Minibinder variants against a Kytococcus schroeteri M10 peptidase

The starting design is a 63-residue minibinder that lays its first strand alongside a strand of the target, a peptidase M10 metallopeptidase domain-containing protein from Kytococcus schroeteri. All structures here are computed, and every shift in binding is a prediction, not a measurement.

Target: MRGMRGMRGMLAVAIAAGSVSVTPPPTTNSASAYEHTGCSFRTDYRWHVDSVSSADEQAWRSALVDVASTDVDFQPARAGIETTVNLYTKNYGTTSWDGYAKWFNCTTSAVAYTNRDHTRSYSNTKKQALAAHEIGHTVGLDHETGCVIMVDNTAKRSACGLVKLTTDDRRGINALY

Starting design: MRRRRIRILIYPTTPNGKDINKAVKEILELAKKEGESAEFELSLADIPKLNEAVLKEIEEYFF

Modelled complex:
Amino acid sequence: MRGMRGMRGMLAVAIAAGSVSVTPPPTTNSASAYEHTGCSFRTDYRWHVDSVSSADEQAWRSALVDVASTDVDFQPARAGIETTVNLYTKNYGTTSWDGYAKWFNCTTSAVAYTNRDHTRSYSNTKKQALAAHEIGHTVGLDHETGCVIMVDNTAKRSACGLVKLTTDDRRGINALY
Amino acid sequence: MRRRRIRILIYPTTPNGKDINKAVKEILELAKKEGESAEFELSLADIPKLNEAVLKEIEEYFF
């Protein structure tokens, strides 16, 4: 039981909203709303980008530069070094999602996807913000509400004018690494 | 007690925030098509957004 919500749906277990609970923090003067899934890497974040679109590839790379300024131990994959994170843009056809991420065994590897069918109409800053969102999942952030990169939909991120990780997103990453 | 299959946590985002149930179903169908035999898990932040039918499908897929 890790954040037991939807008892009937909890065949799949991840902790809710729930991995946010560092021990009660000292009093803070700012709203820190980041959420953790409970997954994070024990080893280097070793990334690889595979995109069918150069504009989406640039969005991933710009988001990776942004994330490199956090405490995550961040390395590109290279020959002879096992990739732990794959970041894909492909054309998945008509889908209800424009991005998603997956974690395998919670500490081992992650993958993220954006769908070119949606992203081809996005501005470069909207592409980058979506890429940053998915990378946030691959380092261990969960969804939250508000004007942060980790909000769960592209329209809200764009309405907030977001391109890069916010202070709250960065705090969430730095609490893990 | 037995070792569980590989656990896969899924984090969908949508263009407008309105189709999360459809997005989850689409992702589960992709996983089935690719032959992933894994225990699927959604983030707890997303679980309250899902309808009963989708939650039941996740449960039945594993057992």
């Amino acid at each position: 039981m890790r954040g037991m919500r939807g008892m009937r749906g909890m065949l799949a277990v991840a902790i809710a909203a729930g991995s946010v609970s560092v021990t009660p923090p000292p009093t803070t003067n700012s709203a820190s709303a980041y959420e953790h899934t409970g997954c994070s890497f024990r080893t280097d974040y070793r990334w690889h980008v595979d995109s069918v679109s150069s504009a989406d590839e640039q969005a991933w790379r710009s988001a990776l530069v942004d994330v490199a300024s956090t405490d995550v131990d961040f390395q590109p994959a290279r020959a002879g070094i096992e990739t732990t994170v794959n970041l894909y843009t492909k054309n998945y056809g008509t889908t209800s999602w424009d991005g998603y991420a997956k974690w395998f065994n919670c500490t081992t590897s992650a993958v993220a996807y954006t769908n070119r069918d949606h992203t081809r109409s996005y501005s470069n800053t909207k592409k980058q913000a979506l890429a940053a969102h998915e990378i946030g999942h691959t380092v261990g952030l969960d969804h939250e509400t508000g004007c942060v990169i980790m909000v769960d939909n592209t329209a809200k991120r764009s309405a907030c004018g977001l391109v890069k990780l916010t202070t709250d997103d960065r705090r969430g990453i730095n609490a893990l690494y | 007690m037995r070792r569980r299959r590989i656990r896969i946590l899924i984090y969908p985002t949508t263009p407008n925030g309105k189709d999360i149930n459809k997005a989850v179903k689409e992702i589960l169908e992709l996983a089935k098509k690719e032959g992933e035999s894994a225990e699927f898990e959604l983030s707890l932040a997303d679980i309250p957004k899902l309808n009963e039918a989708v939650l039941k499908e996740i449960e039945e897929y594993f057992f």

Binder residues Arg7, Leu9, Tyr11 and Thr13 make backbone hydrogen bonds along the target stretch from Asp98 to Asn105. The following loop, with Thr14 and Pro15, bonds to the target backbone between Asp152 and Ala155. The binder's first helix rests against target Thr95, Ser96, Trp97 and Tyr100, and a later loop reaches target Asp142, His143 and Asp152. Each variant is made from the running best and compared with it.

Variant 1. Changing Ala23 to Ile, in the binder's first helix, is predicted to impair binding. Both side chains lie against target Ser96 and Trp97, so the larger one finds no new partner. Backbone bonds to target His143 and Asp98 appear elsewhere, but binder Arg7 loses its bonds to target Asn105. The branched side chain may be too bulky for this close approach.

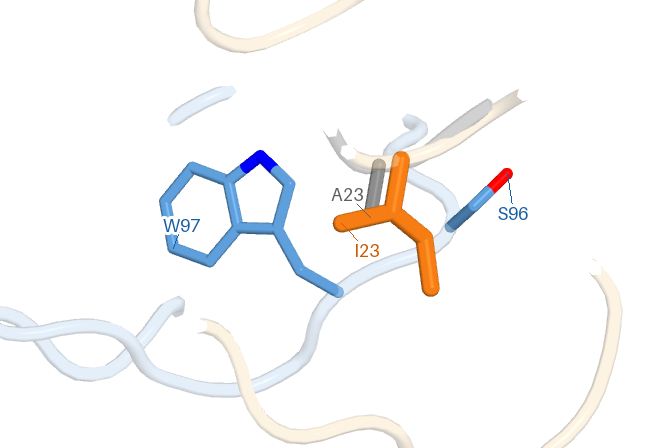
Binder Ala23 to Ile beside target Ser96 and Trp97, with the old side chain gray, the new one orange and target residues blue. In every panel, a dashed line is a polar contact in that particular model; the text goes by what most predictions agree on, which may be fewer bonds.

Variant 2. Leu55 to Ile, in the binder's second helix, leaves predicted binding about the same. Neither isomer keeps a steady contact with the target, and the starting design remains the running best.

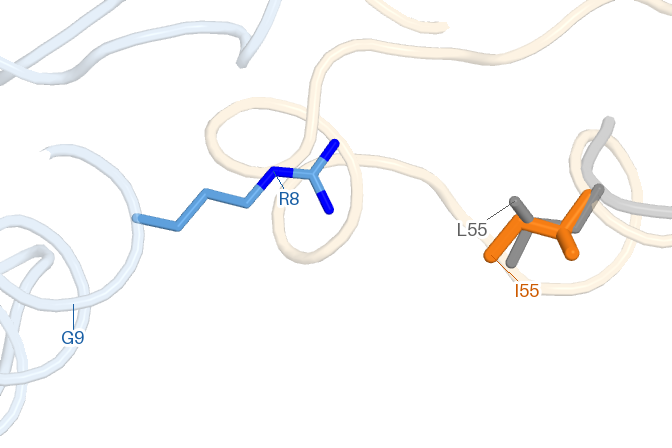
Binder Leu55 to Ile, shown with target Arg8 and Gly9.

Variant 3. With Glu26 changed to Arg in the first helix, the binder is predicted to bind more weakly. Glutamate sits against target Thr95 and Ser96 and hydrogen bonds to both the backbone and the side chain of Ser96. Arginine only grazes target Thr95 and Trp97, and binder Pro15 loses touch with Trp97. A likely cause is that arginine, a hydrogen bond donor, cannot stand in for an accepting carboxylate.

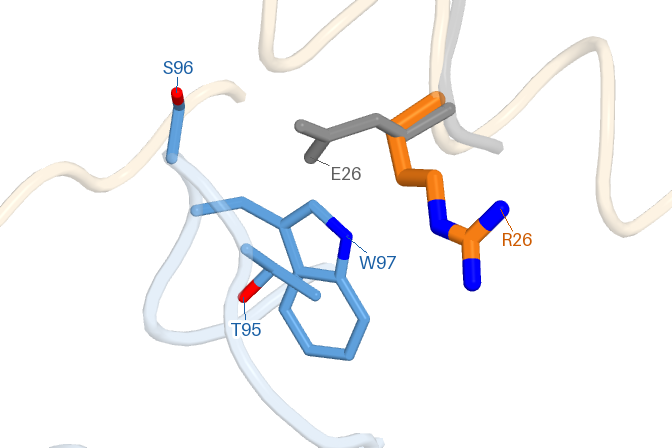
Binder Glu26 to Arg near target Thr95, Ser96 and Trp97.

Variant 4. Glu59 to Asn makes no appreciable difference in silico. This second-helix position has no lasting target contact before or after, so removing its charge seems to matter little to the interface. The change is not kept.

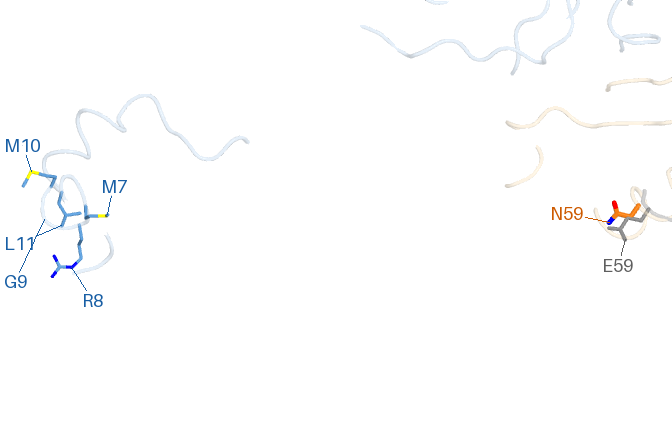
Binder Glu59 to Asn, shown with target residues Met7 through Leu11.

Variant 5. Thr13 to Asn, at the end of the binder's first strand, is predicted to bind more tightly. Asparagine keeps the backbone pairing with target Asp98 and Gly99 and the hydrogen bond to target Arg157. It gives up threonine's bond to the target Asp152 backbone, but adds bonds to Asp98, His133, Thr154 and the Asn153 backbone, and reaches Leu130. An amide can both donate and accept hydrogen bonds, which probably suits this largely polar pocket. This variant becomes the running best.

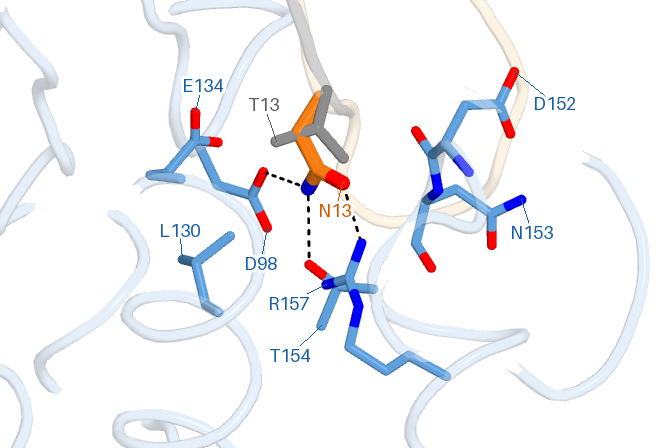
Binder Thr13 to Asn among target Asp98, Leu130, Asp152, Asn153, Thr154 and Arg157.

Variant 6. The calculation strongly disfavors changing the new Asn13 to Arg. The backbone pairing survives, but the long side chain bonds to target His133, His137 and His143, abandoning asparagine's links to Thr154 and Arg157. The binder shifts on the target, and its Thr14 and Pro15 lose contacts with target Asp152 and Trp97, respectively. Arginine appears too long to occupy this site without disturbing its neighbors, so Asn13 stays.

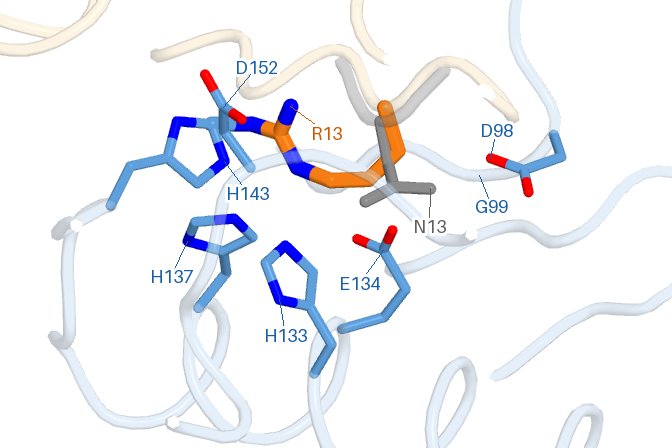
Binder Asn13 to Arg with target Asp98, Gly99, His133, His137 and His143.

Variant 7. Gly17 to Arg, in the loop after the first strand, underperforms in silico. Glycine just brushes target Asn153, and arginine adds only a faint contact with Asp152. A salt bridge forms between binder Glu34 and target Lys102, but binder Asn13 loses its hold on target Asn153. The loop may need glycine's backbone freedom to seat Asn13 fully.

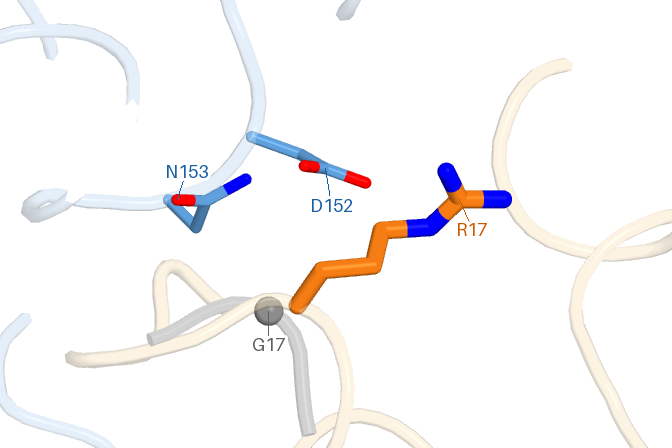
Binder Gly17 to Arg near target Asp152 and Asn153.

Variant 8. Predicted binding holds level when Lys22, in the first helix, changes to Arg. Both long, positively charged side chains lean on target Ser96, and the exchange adds no interaction. The running best keeps its lysine.

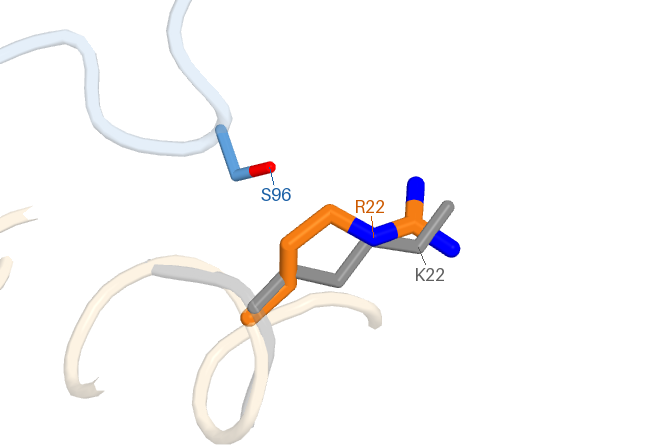
Binder Lys22 to Arg beside target Ser96.

Variant 9. Pro12 to Lys, in the first strand, is disfavored by the calculation. Proline only skims target Gly99, Tyr100, His143 and Asp152, whereas lysine forms a salt bridge with Asp152 and a backbone hydrogen bond to His143. The binder's first helix gains contacts too, so the contacts do not explain the result. Proline may help by holding the backbone in shape just before Asn13.

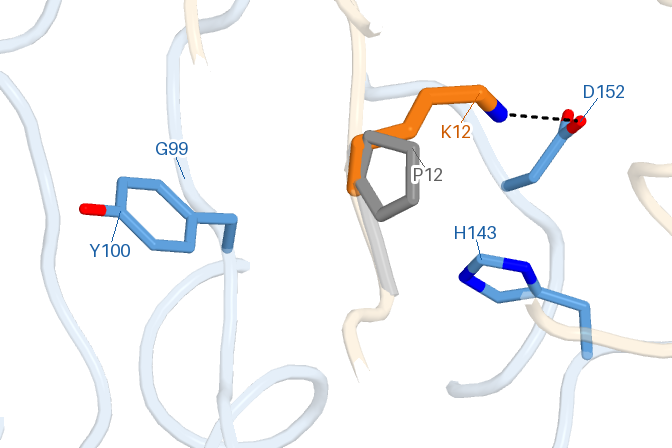
Binder Pro12 to Lys with target Gly99, Tyr100, His143 and Asp152.

Variant 10. The calculation is indifferent to Leu9 to Arg, also in the first strand. Arginine preserves the backbone pairing with target Trp103 and the contact with Cys39, and adds a hydrogen bond to the target Thr37 backbone. That such different side chains fare alike suggests the backbone does most of the work here. Leu9 is retained.

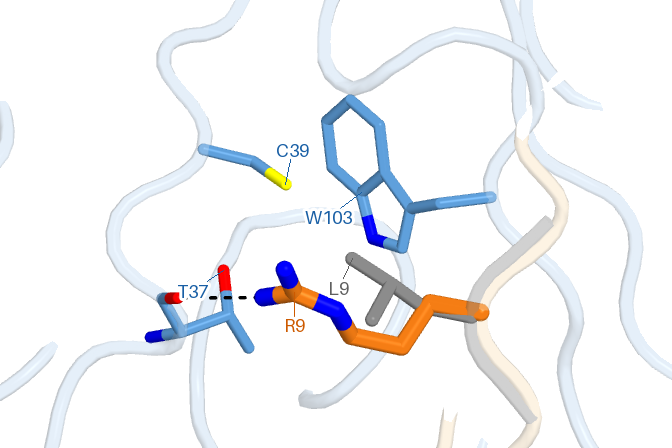
Binder Leu9 to Arg with target Thr37, Cys39 and Trp103.

Variant 11. Changing Asn16 to Glu neither improves nor impairs predicted binding. Either residue in this binder loop makes only glancing contact with target Asn153 and Ala155, and the added charge finds no partner.

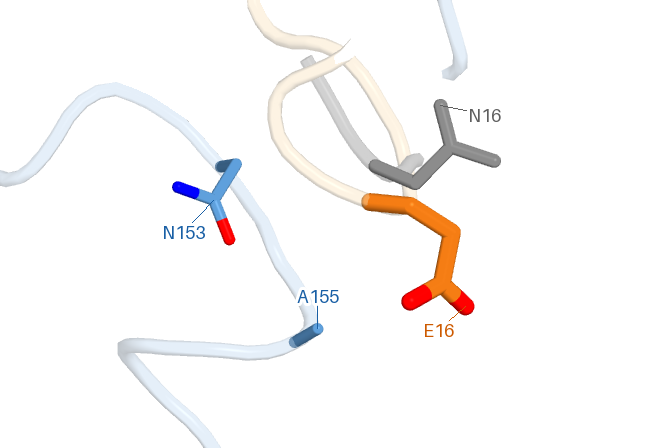
Binder Asn16 to Glu near target Asn153 and Ala155.

Variant 12. Tyr11 to Ala, in the first strand, performs about as well as the running best in silico. Alanine keeps the backbone pairing with target Ala101 and still touches His137, but loses tyrosine's packing against Thr37 and Ala101. Binder Leu9 picks up target Thr37, while binder Asn13 loses its packing against target Gly99. The aromatic ring seems to bring little net benefit, though the change is not carried forward.

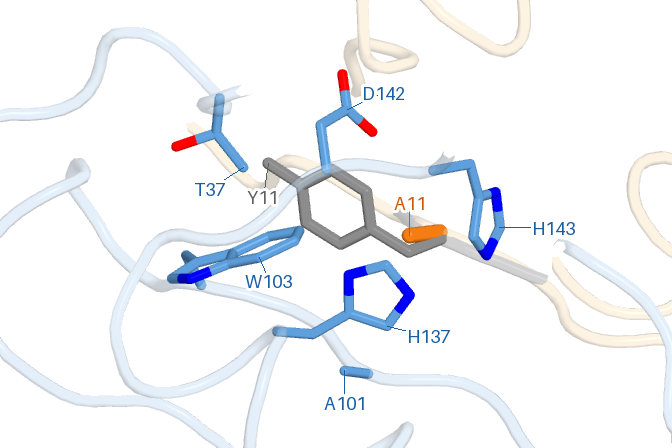
Binder Tyr11 to Ala with target Thr37, Ala101, Trp103 and His137.

Variant 13. Ala23 to Asp is predicted to impair binding severely. Alanine fits against target Ser96 and Trp97, but with aspartate the calculation cannot place the binder reliably, so there are no new contacts to interpret. Burying a charge beside the tryptophan ring would plausibly be costly. Together with the isoleucine result, this suggests a spot suited to a small, nonpolar residue.

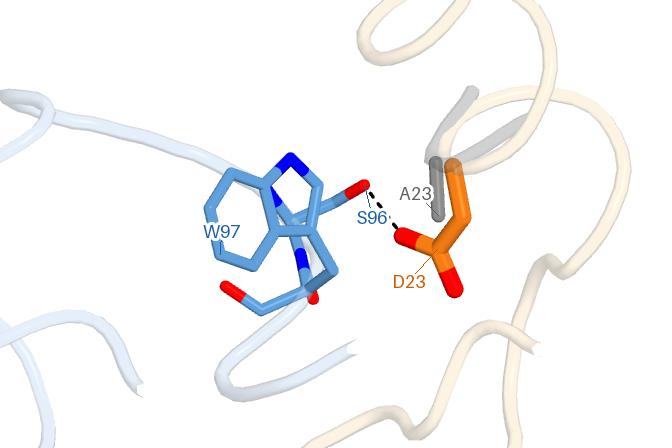
Binder Ala23 to Asp, shown with target Ser96 and Trp97.

Variant 14. Replacing Thr14 with Pro, just past the first strand, gives a binder predicted to bind more weakly. Threonine makes backbone hydrogen bonds with target Asp152 and Thr154. Proline keeps the Thr154 bond and rests against target Asn153, but it has no backbone NH to donate, which probably accounts for the lost Asp152 bond. Binder Asn13 also loses its bond to the target Asn153 backbone.

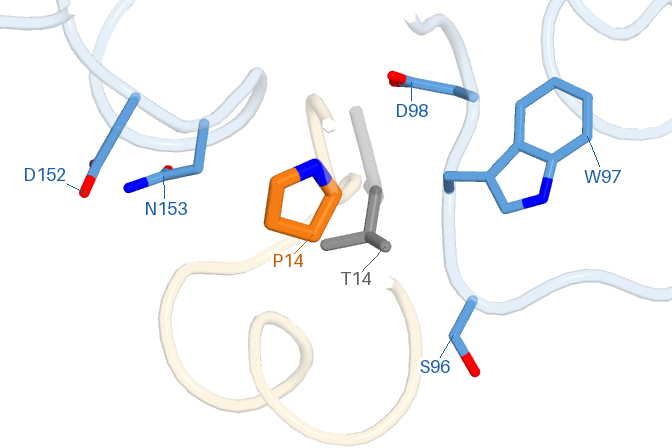
Binder Thr14 to Pro with target Trp97, Asp98, Asp152 and Asn153.

Variant 15. Lys22 to Met has no clear effect on predicted binding. Methionine lies against target Ser96 as lysine does. Since lysine, arginine and methionine fare alike, this contact appears not to depend on charge.

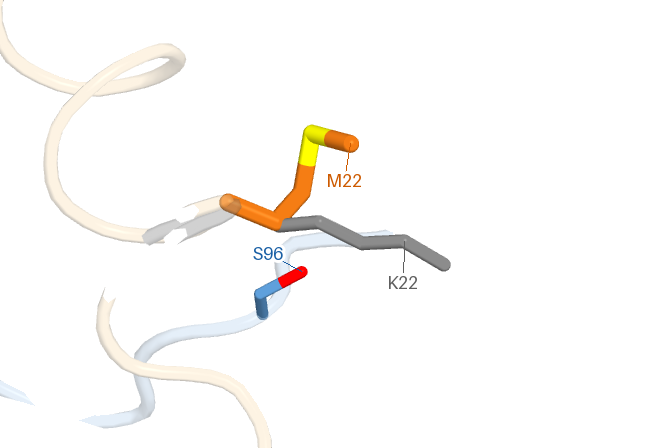
Binder Lys22 to Met beside target Ser96.

Variant 16. Ile6 to Gln, just before the first strand, comes out even in the calculation. Isoleucine sits against target Phe104, while glutamine makes only light contact with Phe104 and Asn105. This hydrophobic contact at the edge of the interface seems to contribute little, and the running best is unchanged.

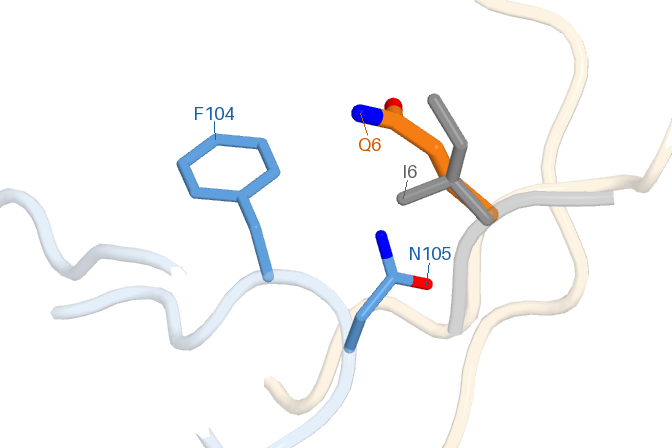
Binder Ile6 to Gln near target Phe104 and Asn105.

Variant 17. Glu26 to Leu underperforms by a wide margin in silico. Leucine still touches target Thr95 but cannot make glutamate's hydrogen bonds to Ser96. Both arginine and leucine lose these bonds and both are disfavored, which points to the carboxylate as an anchor for the binder's first helix.

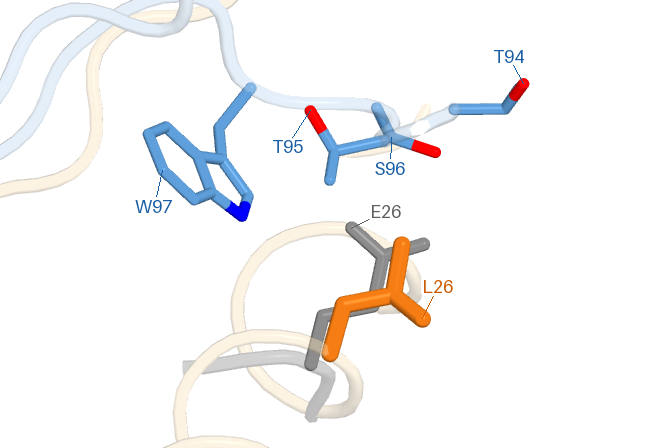
Binder Glu26 to Leu with target Thr94, Thr95, Ser96 and Trp97.

Variant 18. Tyr11 to Leu is predicted to improve binding. Leucine keeps tyrosine's contacts with target Thr37, Ala101 and His137, along with the backbone pairing to Ala101. Elsewhere, binder Leu9 meets target Thr37, and the backbones of binder Pro12 and Ala45 bond to target His143 and Asp142, respectively. Each of these gains also appears in a variant that does not improve, so none explains the result alone. Leucine may fill the space better than alanine while fitting more easily than tyrosine. This variant becomes the running best.

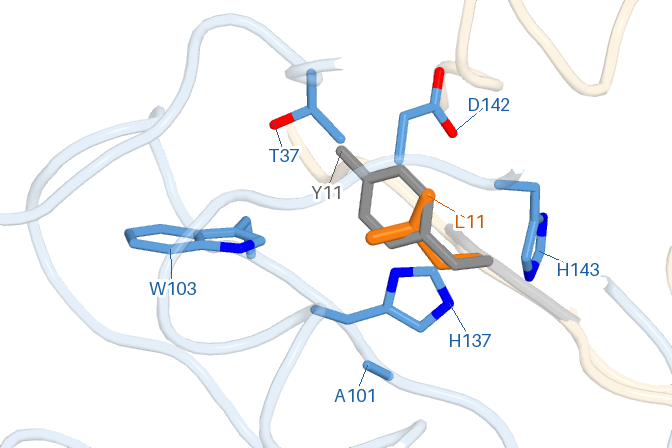
Binder Tyr11 to Leu with target Thr37, Ala101, His137, Asp142 and His143.

The best design overall carries two changes, Thr13 to Asn and Tyr11 to Leu. It is predicted to bind far more tightly than the starting design, and its interface is modelled with confidence.

Final design: MRRRRIRILILPNTPNGKDINKAVKEILELAKKEGESAEFELSLADIPKLNEAVLKEIEEYFF

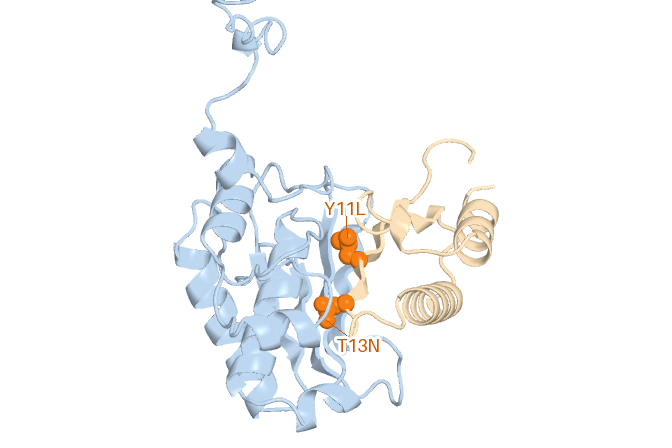
The whole final complex, with the target pale blue, the binder pale orange and the side chains that differ from the start as orange spheres.

Against this target, the predictions favor a binder strand that pairs with the backbone from Asp98 to Asn105, followed by a loop that bonds to the backbone between Asp152 and Ala155. On that strand, they favor asparagine at position 13, a compact amide for the pocket formed by target Asp98, His133, Thr154 and Arg157, and leucine at position 11, a mid-sized hydrophobic side chain against target Thr37, Ala101 and His137. In the first helix, they favor a small, nonpolar Ala23 against target Trp97, and Glu26 to hydrogen bond with target Ser96. Binder Pro12 and Gly17 are preferred to the long, basic residues tried there, and position 14 appears to need a backbone NH.

The calculation disfavors arginine at binder position 13, proline at 14, bulk or negative charge at 23, and loss of the carboxylate at 26. Binder positions 6, 9, 16, 22, 55 and 59 tolerate the changes tried without predicted gain. An added salt bridge or hydrogen bond is not enough by itself to improve predicted binding, and the favored changes are those that fit the site while preserving the backbone pairing around them.